Target, DUF86 domain-containing protein from Cellulomonadaceae: MQRDRLFVTGMVDACVRIVHLTDGRDVTELERTPTEREALLWNFTVPGEAANQVSDDLRAAHPDVPWRHATSLRNRIVHGYWAIELDVLVSTARQVVPDMLERLRRAFAALDR

Starting antibody, heavy-chain and light-chain variable domains: VH: EVQLVQSGAEVKKPGESLKISCKGSGYIDSFARYHWVRQAPGQRLEWMGSILIILGKTAYNQKFKDRFVFSLDTSVSTAYLQISSLKAEDTAVYYCARDSPEGLAYWGQGTTVTVSS VL: DIQMTQSPSSVSASVGDRVTITCSASQGIGSYLNWYQQKPGKAPKLLIYHASSLESGVPSRFSGSGSGTDFTLTISSLQPEDFATYYCQYGKPSSSTFGGGTKLEIK

Folding the sequences together gives this model.
């Protein structure tokens, strides 16, 4: 329970940073700003690692959180970094992460009880 | 144990259309792509393009932009290649493949397409 | 567009021989180079990825080397099952190119 709260908080914070890092920045701009690009990569690994670490009970209670998508992307970053496509990261940040963030906030609220 | 099973061989006439399916089983990496690779009789492998599972985002080899359409039905773990306005030069084996972080690790058995009058 | 040129187009060799196949890219591709084996009537099989890493289940007699524009696949001691066509590939997921292939035939 305490560990689940820690991991969900980390996922929420990372998702917030992902949204911020891609707000107003396209692929071309991120190619030219290595600090922001590296921060984006790092913040995508946090939800994936946290998704591996949360309890089975938490995953079962919140099946609408895309735990498997987070894990899949982290595995690609860690095991195939040479093939990571920045446009996939930006598209994911814009099309997947906002909904994931909303669902994580609901999971956090349930744990905070 | 990822497996890709493609639809069966097709014999078509010029001008017709067809749709090849590629059904995946086993673990699904949502950030994988399905790739389509063509091989005409006695010829080299040609990369036609790919489609990203999570977003349905396509990338086409410019040679294959006009008559070739990739799609997904994630509810049945299936990728599709649709070819319209078939020509004799479309006669080939069409492979689907799915990537891993390492490369094109998983291949379907191929679908033989014959276009003749 | 990146072009991949394989050499030679065919090789005749005997069981036990050492065989070297080369692949050249039209511009630098780092180590984004994969090798595949294809037997007649079968789908290709991934052998080597990232220029030199061996795919799981591939025998250690296969090895890859190179970076930048020039790459090599080596089979240290041919076995009967190694007679096949070999392809290199620039393996970018959204933009990929295969080489022309090298047919390895029994002498």
């Amino acid at each position: 329970m305490q560990r689940d709260r820690l991991f969900v908080t980390g996922m929420v914070d990372a998702c917030v940073r992902i949204v911020h890092l891609t707000d107003g920045r396209d692929v071309t701009e991120l190619e030219r700003t290595p600090t922001e690009r590296e921060a984006l990569l790092w913040n995508f690994t946090v939800p994936g690692e946290a998704a591996n670490q949360v309890s089975d009970d938490l995953r079962a209670a919140h099946p609408d959180v895309p735990w498997r998508h987070a894990t899949s992307l982290r595995n690609r970053i860690v095991h195939g970094y040479w093939a990571i496509e920045l446009d996939v990261l930006v598209s994911t940040a814009r099309q997947v992460v906002p909904d994931m963030l909303e669902r994580l906030r609901r999971a956090f609220a349930a744990l905070d009880r | 144990e990822v497996q890709l099973v493609q639809s069966g061989a097709e014999v078509k006439k010029p001008g017709e259309s067809l749709k090849i399916s590629c059904k995946g089983s086993g673990y699904i990496d949502s950030f994988a792509r399905y790739h389509w690779v063509r091989q005409a009789p006695g010829q080299r492998l040609e990369w036609m393009g790919s489609i990203l599972i999570i977003l349905g985002k396509t990338a086409y080899n410019q040679k294959f932009k006009d008559r070739f359409v990739f799609s997904l039905d994630t509810s049945v773990s299936t990728a599709y290649l649709q070819i319209s306005s078939l020509k004799a030069e479309d006669t080939a084996v069409y492979y689907c493949a799915r990537d891993s972080p390492e490369g094109l690790a998983y291949w379907g058995q191929g679908t033989t397409v014959t276009v003749s009058s | 567009d990146i072009q991949m040129t394989q050499s030679p187009s065919s090789v005749s060799a005997s069981v036990g021989d050492r065989v070297t196949i080369t692949c050249s890219a039209s511009q630098g591709i780092g180590s984004y180079l994969n090798w595949y084996q294809q037997k007649p009537g079968k789908a290709p099989k991934l052998l080597i990825y990232h220029a030199s890493s061996l795919e799981s289940g591939v025998p250690s007699r296969f090895s890859g080397s190179g970076s930048g524009t020039d790459f090599t696949l080596t089979i240290s001691s041919l076995q009967p099952e190694d007679f096949a066509t070999y392809y290199c590939q620039y393996g970018k997921p959204s933009s990929s190119t295969f080489g022309g292939g090298t047919k390895l035939e029994i002498k």

Every structure and every binding effect described here was predicted on a computer, not measured. Residues are numbered sequentially along each chain.

## Round 1: heavy-chain D99W

Introduced into the binder, the mutation D99W gave a predicted affinity that was severely compromised, so the starting antibody remained the incumbent. Heavy-chain D99 sits in CDR-H3, where its acidic side chain formed a salt bridge with the target's R76, a helix residue, while its backbone hydrogen-bonded to the same residue. Tryptophan is bulky and uncharged, so it could not replace that salt bridge, which probably contributed to the loss. The model was too unsure of how the variant docked for its new contacts to be read.

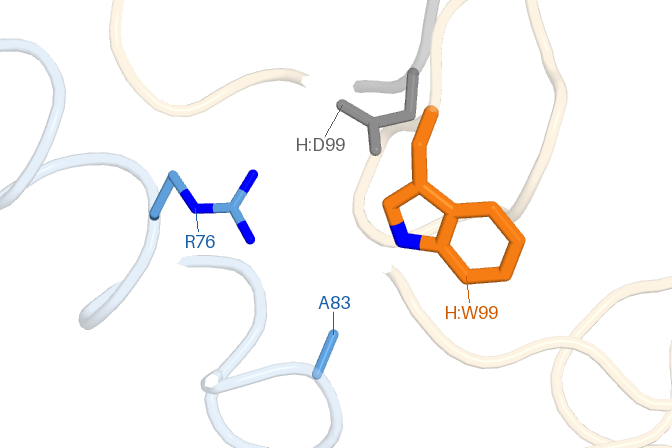
Close-up of heavy-chain D99W, with the old side chain in gray, the new one in orange and the target's R76 and A83 in blue. Here and below, any dashes link polar atoms that lie close in one sampled model; the text goes by what most predictions agree on, which may be fewer bonds.

## Round 2: heavy-chain L104I

For the L104I variant, predicted affinity for the target rose relative to the incumbent, and the mutation was carried forward. Heavy-chain position 104 is also in CDR-H3, but neither the leucine nor the isoleucine that replaced it made a steady contact with the target. The two side chains are both greasy and equal in size, differing only in where they branch. The contacts therefore don't explain the gain. An effect on the shape of the loop is possible, but nothing here demonstrates it.

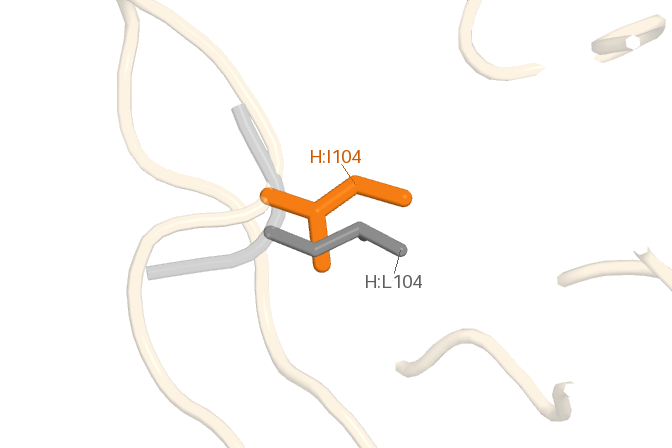
Close-up of heavy-chain L104I, where no target residue is close enough to be drawn.

## Round 3: heavy-chain D99Y

All told, the D99Y variant was predicted to bind the target more weakly, and the incumbent kept its aspartate. Tyrosine at heavy-chain position 99 preserved the backbone hydrogen bond to the target's R76 and placed its ring against W82, a loop residue. What it could not preserve was the salt bridge with R76, since tyrosine carries no negative charge. That loss probably outweighed the new aromatic contact. Farther away, heavy-chain P101 gained contact with N75, but light-chain Y49 came away from W82 and light-chain S94 lost both its hydrogen bonds to E85.

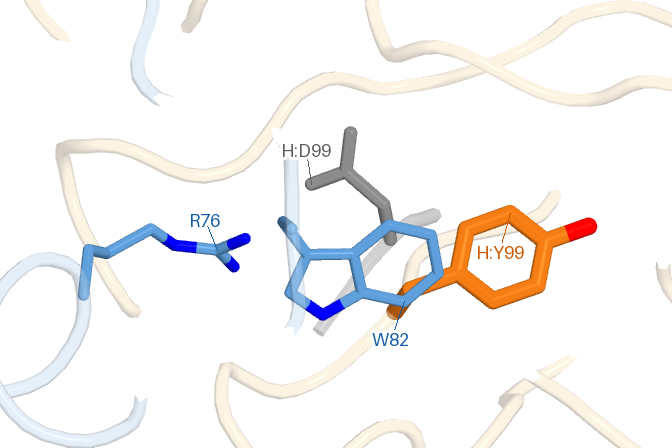
Close-up of heavy-chain D99Y with the target's R76 and W82.

## Round 4: heavy-chain R33Y

Introduced into the binder, R33Y gave a predicted affinity that was compromised, and it was set aside. In the incumbent, heavy-chain R33, in CDR-H1, formed a salt bridge with the target's E85. Tyrosine still reached E85, but with a hydrogen bond in place of the pairing of opposite charges, probably a weaker hold on an acidic residue. The surroundings shifted too: heavy-chain D29 and the backbone of F31 gained hydrogen bonds to S72, while Y27 lost its own to that serine and L55 lost its contact with S91.

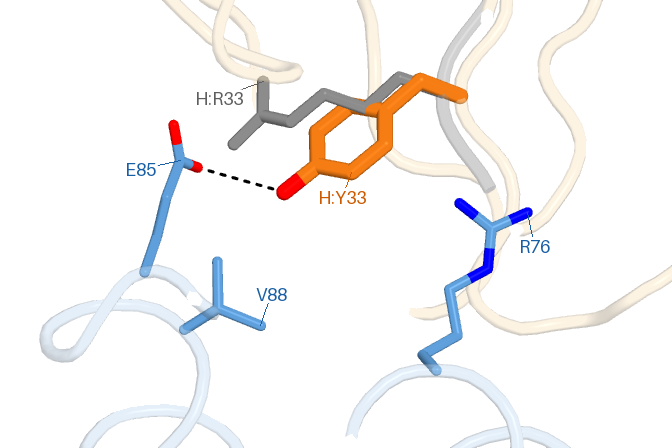
Close-up of heavy-chain R33Y with the target's R76, E85 and V88.

## Round 5: heavy-chain E102F

For the E102F variant, predicted affinity relative to the incumbent stayed about level, so the incumbent was unchanged. Heavy-chain E102, in CDR-H3, had only grazed the target's H79 and W82. Phenylalanine settled firmly against both, as a large aromatic side chain can. Yet the added contact brought no predicted benefit, a reminder that more surface touched is not automatically more affinity. The contacts don't show what offset it.

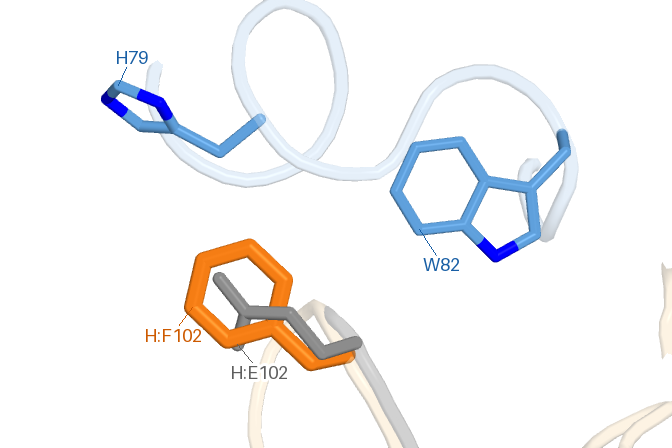
Close-up of heavy-chain E102F with the target's H79 and W82.

## Round 6: heavy-chain Y27L

All told, the Y27L variant was predicted to bind the target about as well as the incumbent, which stayed in place. Heavy-chain Y27 lies at the start of CDR-H1 and hydrogen-bonded to the target's S72. Leucine cannot make that bond through its side chain, and it made only a marginal contact with R68. Since so little changed in the prediction, the tyrosine's hydrogen bond probably contributed little to binding.

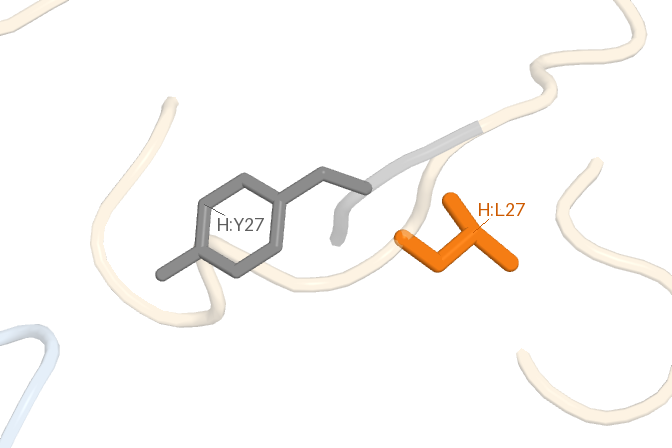
Close-up of heavy-chain Y27L, with the old binder laid onto the new pose and no target residue close enough to be drawn.

## Round 7: heavy-chain F31L

Introduced into the binder, F31L gave a predicted affinity that was severely compromised, and phenylalanine was retained. Heavy-chain F31, in CDR-H1, lay against six helix residues of the target: H69, S72, L73, R76, V88 and T92. Leucine kept only L73 and R76 from that set and added W82. It is smaller and lacks an aromatic ring, so it probably filled the space between the helices less well. Neighbors moved as well: heavy-chain S30 and I54 both lost their contact with H69, though I54 found V96 instead.

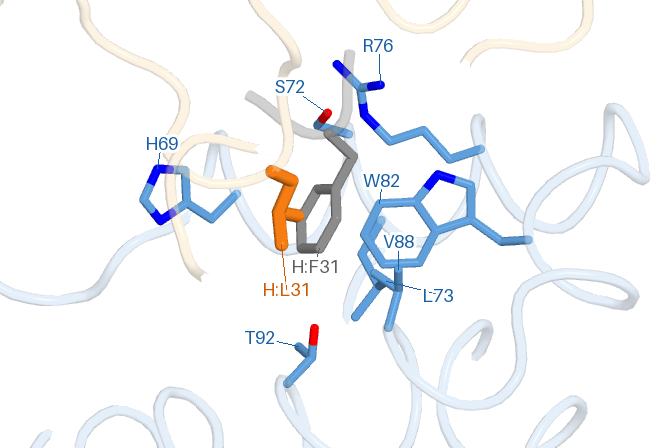
Close-up of heavy-chain F31L with the target's H69, S72, L73, R76, W82, V88 and T92.

## Round 8: heavy-chain I54L

For the I54L variant, predicted affinity for the target fell far below that of the incumbent, so isoleucine stayed. Heavy-chain position 54 is in CDR-H2, and its side chain rested against the target's H69 both before and after the change. Leucine has the same size and greasiness as isoleucine, and no other contact was seen to shift. So large a predicted loss is left unexplained by the contacts.

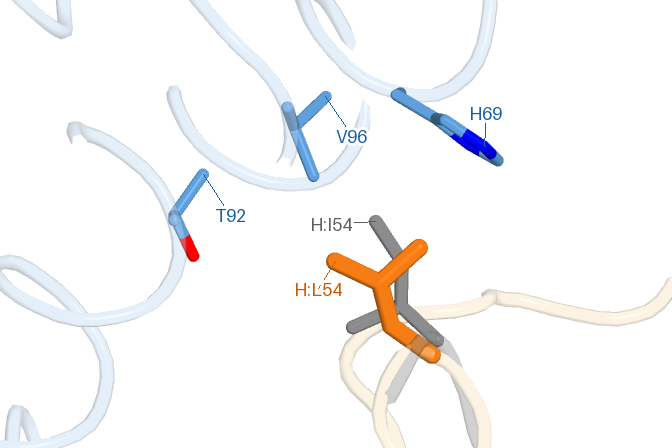
Close-up of heavy-chain I54L with the target's H69, T92 and V96.

## Round 9: heavy-chain L55Y

All told, the L55Y variant was predicted to bind the target no differently from the incumbent, and it was not adopted. Heavy-chain L55, in CDR-H2, lay against the target's S91 and Q95. Tyrosine covered those two plus T92 and V96, and its side chain hydrogen-bonded to both the side chain and the backbone of T92. Against this, heavy-chain S30 lost its contact with H69. The position evidently accepts a larger, partly polar side chain in the model, but the richer set of contacts earned no predicted advantage.

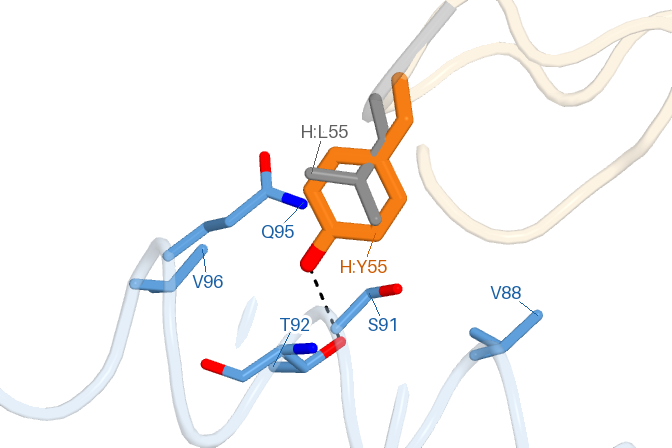
Close-up of heavy-chain L55Y with the target's V88, S91, T92, Q95 and V96.

## Round 10: heavy-chain I54V

Introduced into the binder, I54V gave a predicted affinity that was essentially conserved, leaving the incumbent as it was. Valine at heavy-chain position 54 still touched the target's H69, just as isoleucine had. Losing one carbon evidently mattered little. Isoleucine and valine both branch right beside the backbone, whereas leucine branches one carbon farther out. That shared shape may be what this position favors, although the contacts alone cannot confirm it.

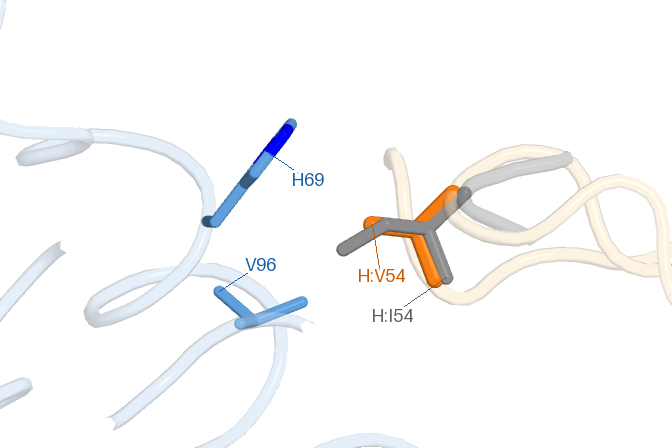
Close-up of heavy-chain I54V with the target's H69 and V96.

## Round 11: heavy-chain K57L

For the K57L variant, predicted affinity for the target fell relative to the incumbent, and lysine was kept. Heavy-chain K57, in CDR-H2, formed a salt bridge with the target's D87 and a hydrogen bond to S91. Leucine has neither charge nor polarity to offer, and it did no more than brush S91. Leaving D87 without its partner probably accounts for much of the loss. Contacts also thinned elsewhere: heavy-chain F31 with R76, light-chain Y32 with A83, and light-chain Y49 with W82.

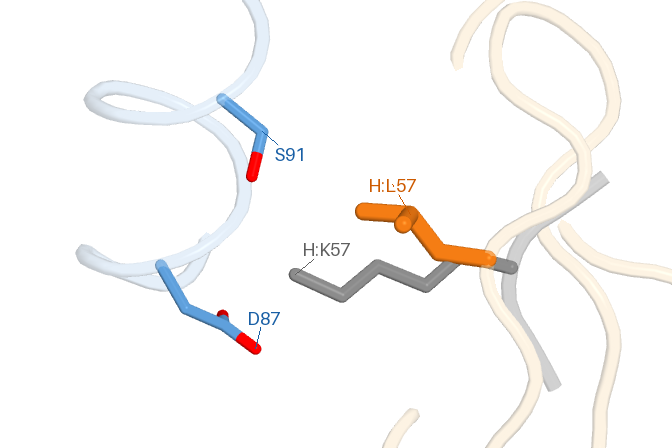
Close-up of heavy-chain K57L with the target's D87 and S91.

## Round 12: light-chain S94R

All told, the S94R variant was predicted to bind the target much more weakly, and the incumbent kept its serine. Light-chain S94, in CDR-L3, gripped the target's E85 with two hydrogen bonds, one from its backbone and one from its side chain. Arginine traded these for salt bridges with E85 and D87, seemingly a good match of charges. However, heavy-chain L55 lost S91 and Q95, and light-chain Y49 lost W82, while light-chain Y32 gained a hydrogen bond to W82's backbone. The much larger side chain probably disturbed how the rest of the antibody sat.

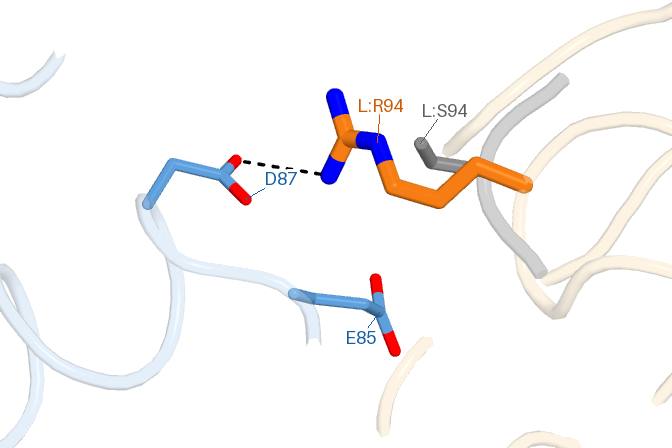
Close-up of light-chain S94R with the target's E85 and D87.

## Round 13: heavy-chain F31W

Introduced into the binder, F31W gave a predicted affinity that was severely compromised, so phenylalanine again held its place. Tryptophan at heavy-chain position 31 still lay against the target's S72, L73, R76, V88 and T92, and its side chain hydrogen-bonded to the backbone of H69. But heavy-chain L55 lost both its contacts, with S91 and Q95. The extra bulk was probably more than the site could absorb. With leucine also poorly predicted here, phenylalanine's size and flat ring look well matched to this spot.

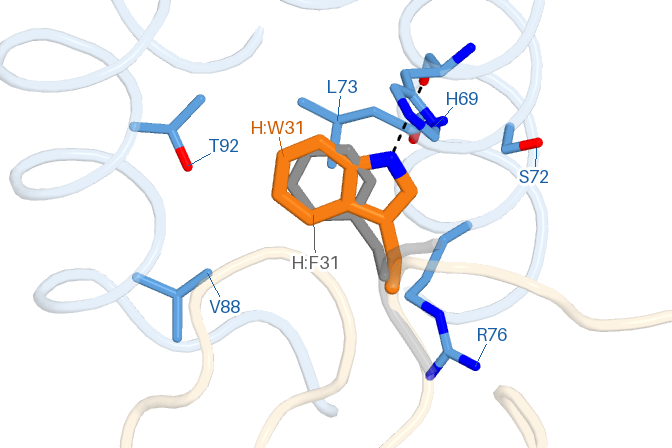
Close-up of heavy-chain F31W with the target's H69, S72, L73, R76, V88 and T92.

## Round 14: heavy-chain L52I

For the L52I variant, predicted affinity for the target fell relative to the incumbent, and leucine remained. Heavy-chain position 52, in CDR-H2, touched the target's V88 with either side chain. The differences appeared next door, where heavy-chain F31 lost V88 and L55 lost Q95. Isoleucine is as large and greasy as leucine, so its different shape may have nudged those neighbors, but the link is only suggestive.

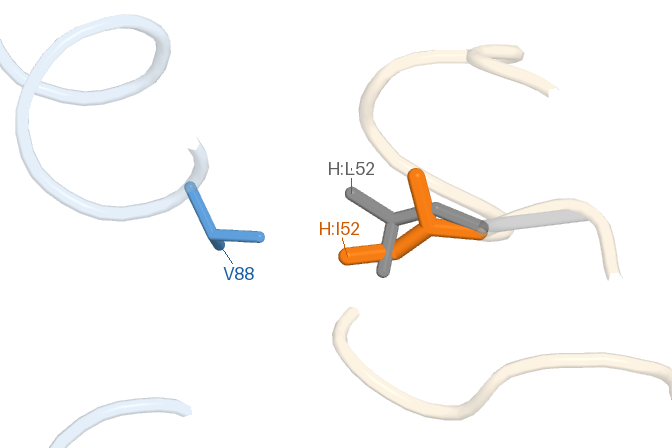
Close-up of heavy-chain L52I with the target's V88.

## Round 15: heavy-chain D99W

All told, the D99W variant, now tried alongside the incumbent's I104, was predicted to bind the target much more weakly, and it was dropped. The aspartate it removed still held the target's R76 through a salt bridge and a backbone hydrogen bond. Once more the variant's docking could not be modelled with confidence, so its own contacts stay unknown. The missing negative charge opposite R76 is again the likeliest contributor, as it was for tyrosine.

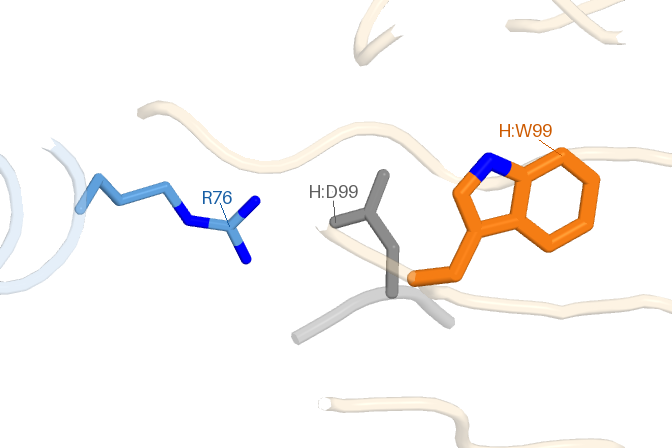
Close-up of heavy-chain D99W, with the variant laid onto the earlier design's pose, and the target's R76.

## Round 16: light-chain Y32N

Introduced into the binder, Y32N gave a predicted affinity that was improved, and the variant became the new incumbent. Light-chain Y32, in CDR-L1, had lain against the target's W82 and A83. Asparagine, smaller and polar, kept W82 but let go of A83. In return, light-chain H50 reached Y81 and light-chain K92 formed a salt bridge with E85. The smaller side chain may have given these neighbors room to engage the target's loop.

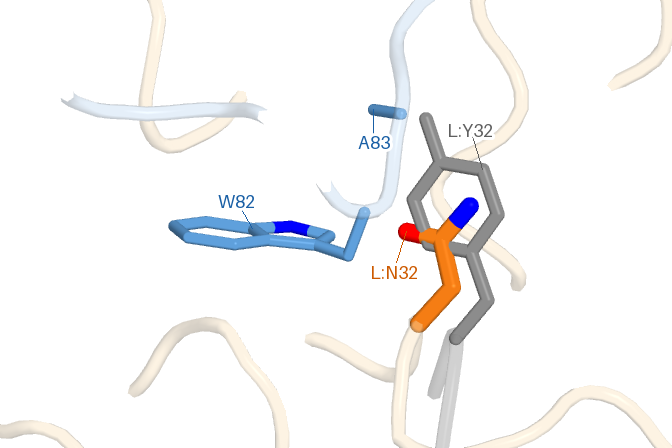
Close-up of light-chain Y32N with the target's W82 and A83.

## Round 17: light-chain S94I

For the S94I variant, predicted affinity for the target fell relative to the incumbent, and serine was retained. Isoleucine at light-chain position 94 lay against the target's E85 but lost both hydrogen bonds to it. A greasy side chain is a poor partner for an acidic one, which probably explains part of the drop. Heavy-chain R33 also lost its salt bridge with E85, and light-chain H50 lost Y81. Light-chain K92 touching E85 and P93 touching A83 did not make up for this.

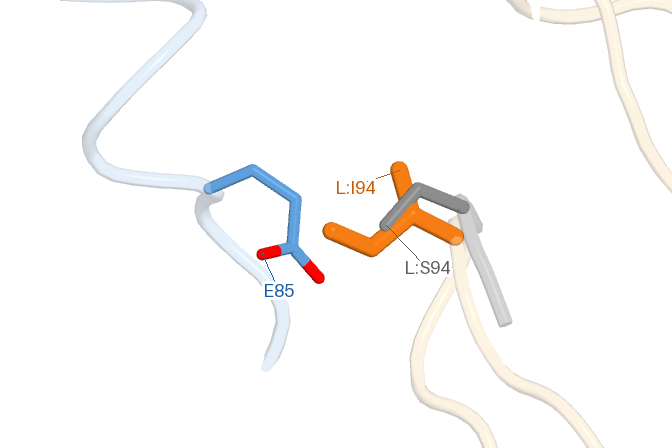
Close-up of light-chain S94I with the target's E85.

## Round 18: heavy-chain S100R

All told, the S100R variant was predicted to bind the target about as well as the incumbent, so serine stayed. Heavy-chain S100, in CDR-H3, used its backbone to hydrogen-bond to the target's R76, and arginine did the same. Its long, positive side chain found no steady contact of its own, perhaps because R76 is positive too. The backbone of heavy-chain F31 gained a hydrogen bond to R76, while light-chain K92 lost its salt bridge with E85.

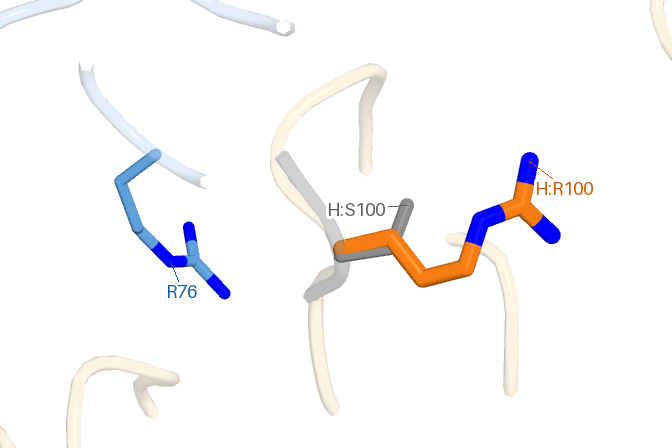
Close-up of heavy-chain S100R with the target's R76.

## The best design

The overall best was the antibody carrying heavy-chain L104I and light-chain Y32N, predicted to bind far more strongly than the starting one: VH: EVQLVQSGAEVKKPGESLKISCKGSGYIDSFARYHWVRQAPGQRLEWMGSILIILGKTAYNQKFKDRFVFSLDTSVSTAYLQISSLKAEDTAVYYCARDSPEGIAYWGQGTTVTVSS VL: DIQMTQSPSSVSASVGDRVTITCSASQGIGSNLNWYQQKPGKAPKLLIYHASSLESGVPSRFSGSGSGTDFTLTISSLQPEDFATYYCQYGKPSSSTFGGGTKLEIK

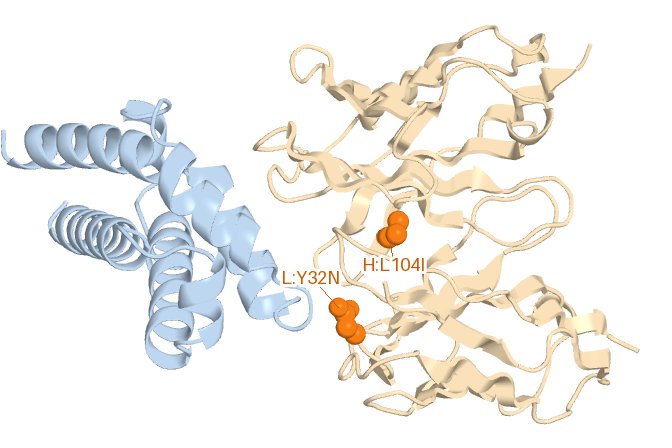
The whole final complex, with the target in pale blue, the binder in pale orange and the side chains that differ from the start as orange spheres.

## What this target wants from a binder

The predictions favored a binder that matches the target's charges and fits closely between its helices. Heavy-chain position 99 needs a negative side chain for R76; tyrosine and tryptophan both did worse. Heavy-chain positions 33 and 57 need positive ones, arginine for E85 and lysine for D87, and losing either charge was costly.

Heavy-chain position 31 wants phenylalanine: leucine and tryptophan were both predicted to be much worse. Nearby, small changes of shape counted. Position 52 favored leucine over isoleucine, while position 54 accepted isoleucine or valine but not leucine.

On the light chain, position 94 favored a small, polar serine that hydrogen-bonds to E85, and both a bulky charged and a greasy replacement are best avoided. Position 32 favored asparagine over tyrosine beside W82.

Heavy-chain positions 27, 55, 100 and 102 tolerated the one change tried at each, so they offer some freedom but showed no gain. Isoleucine at heavy-chain position 104 was favored for reasons the contacts do not reveal. New contacts alone were a poor guide: several variants gained them without any predicted benefit.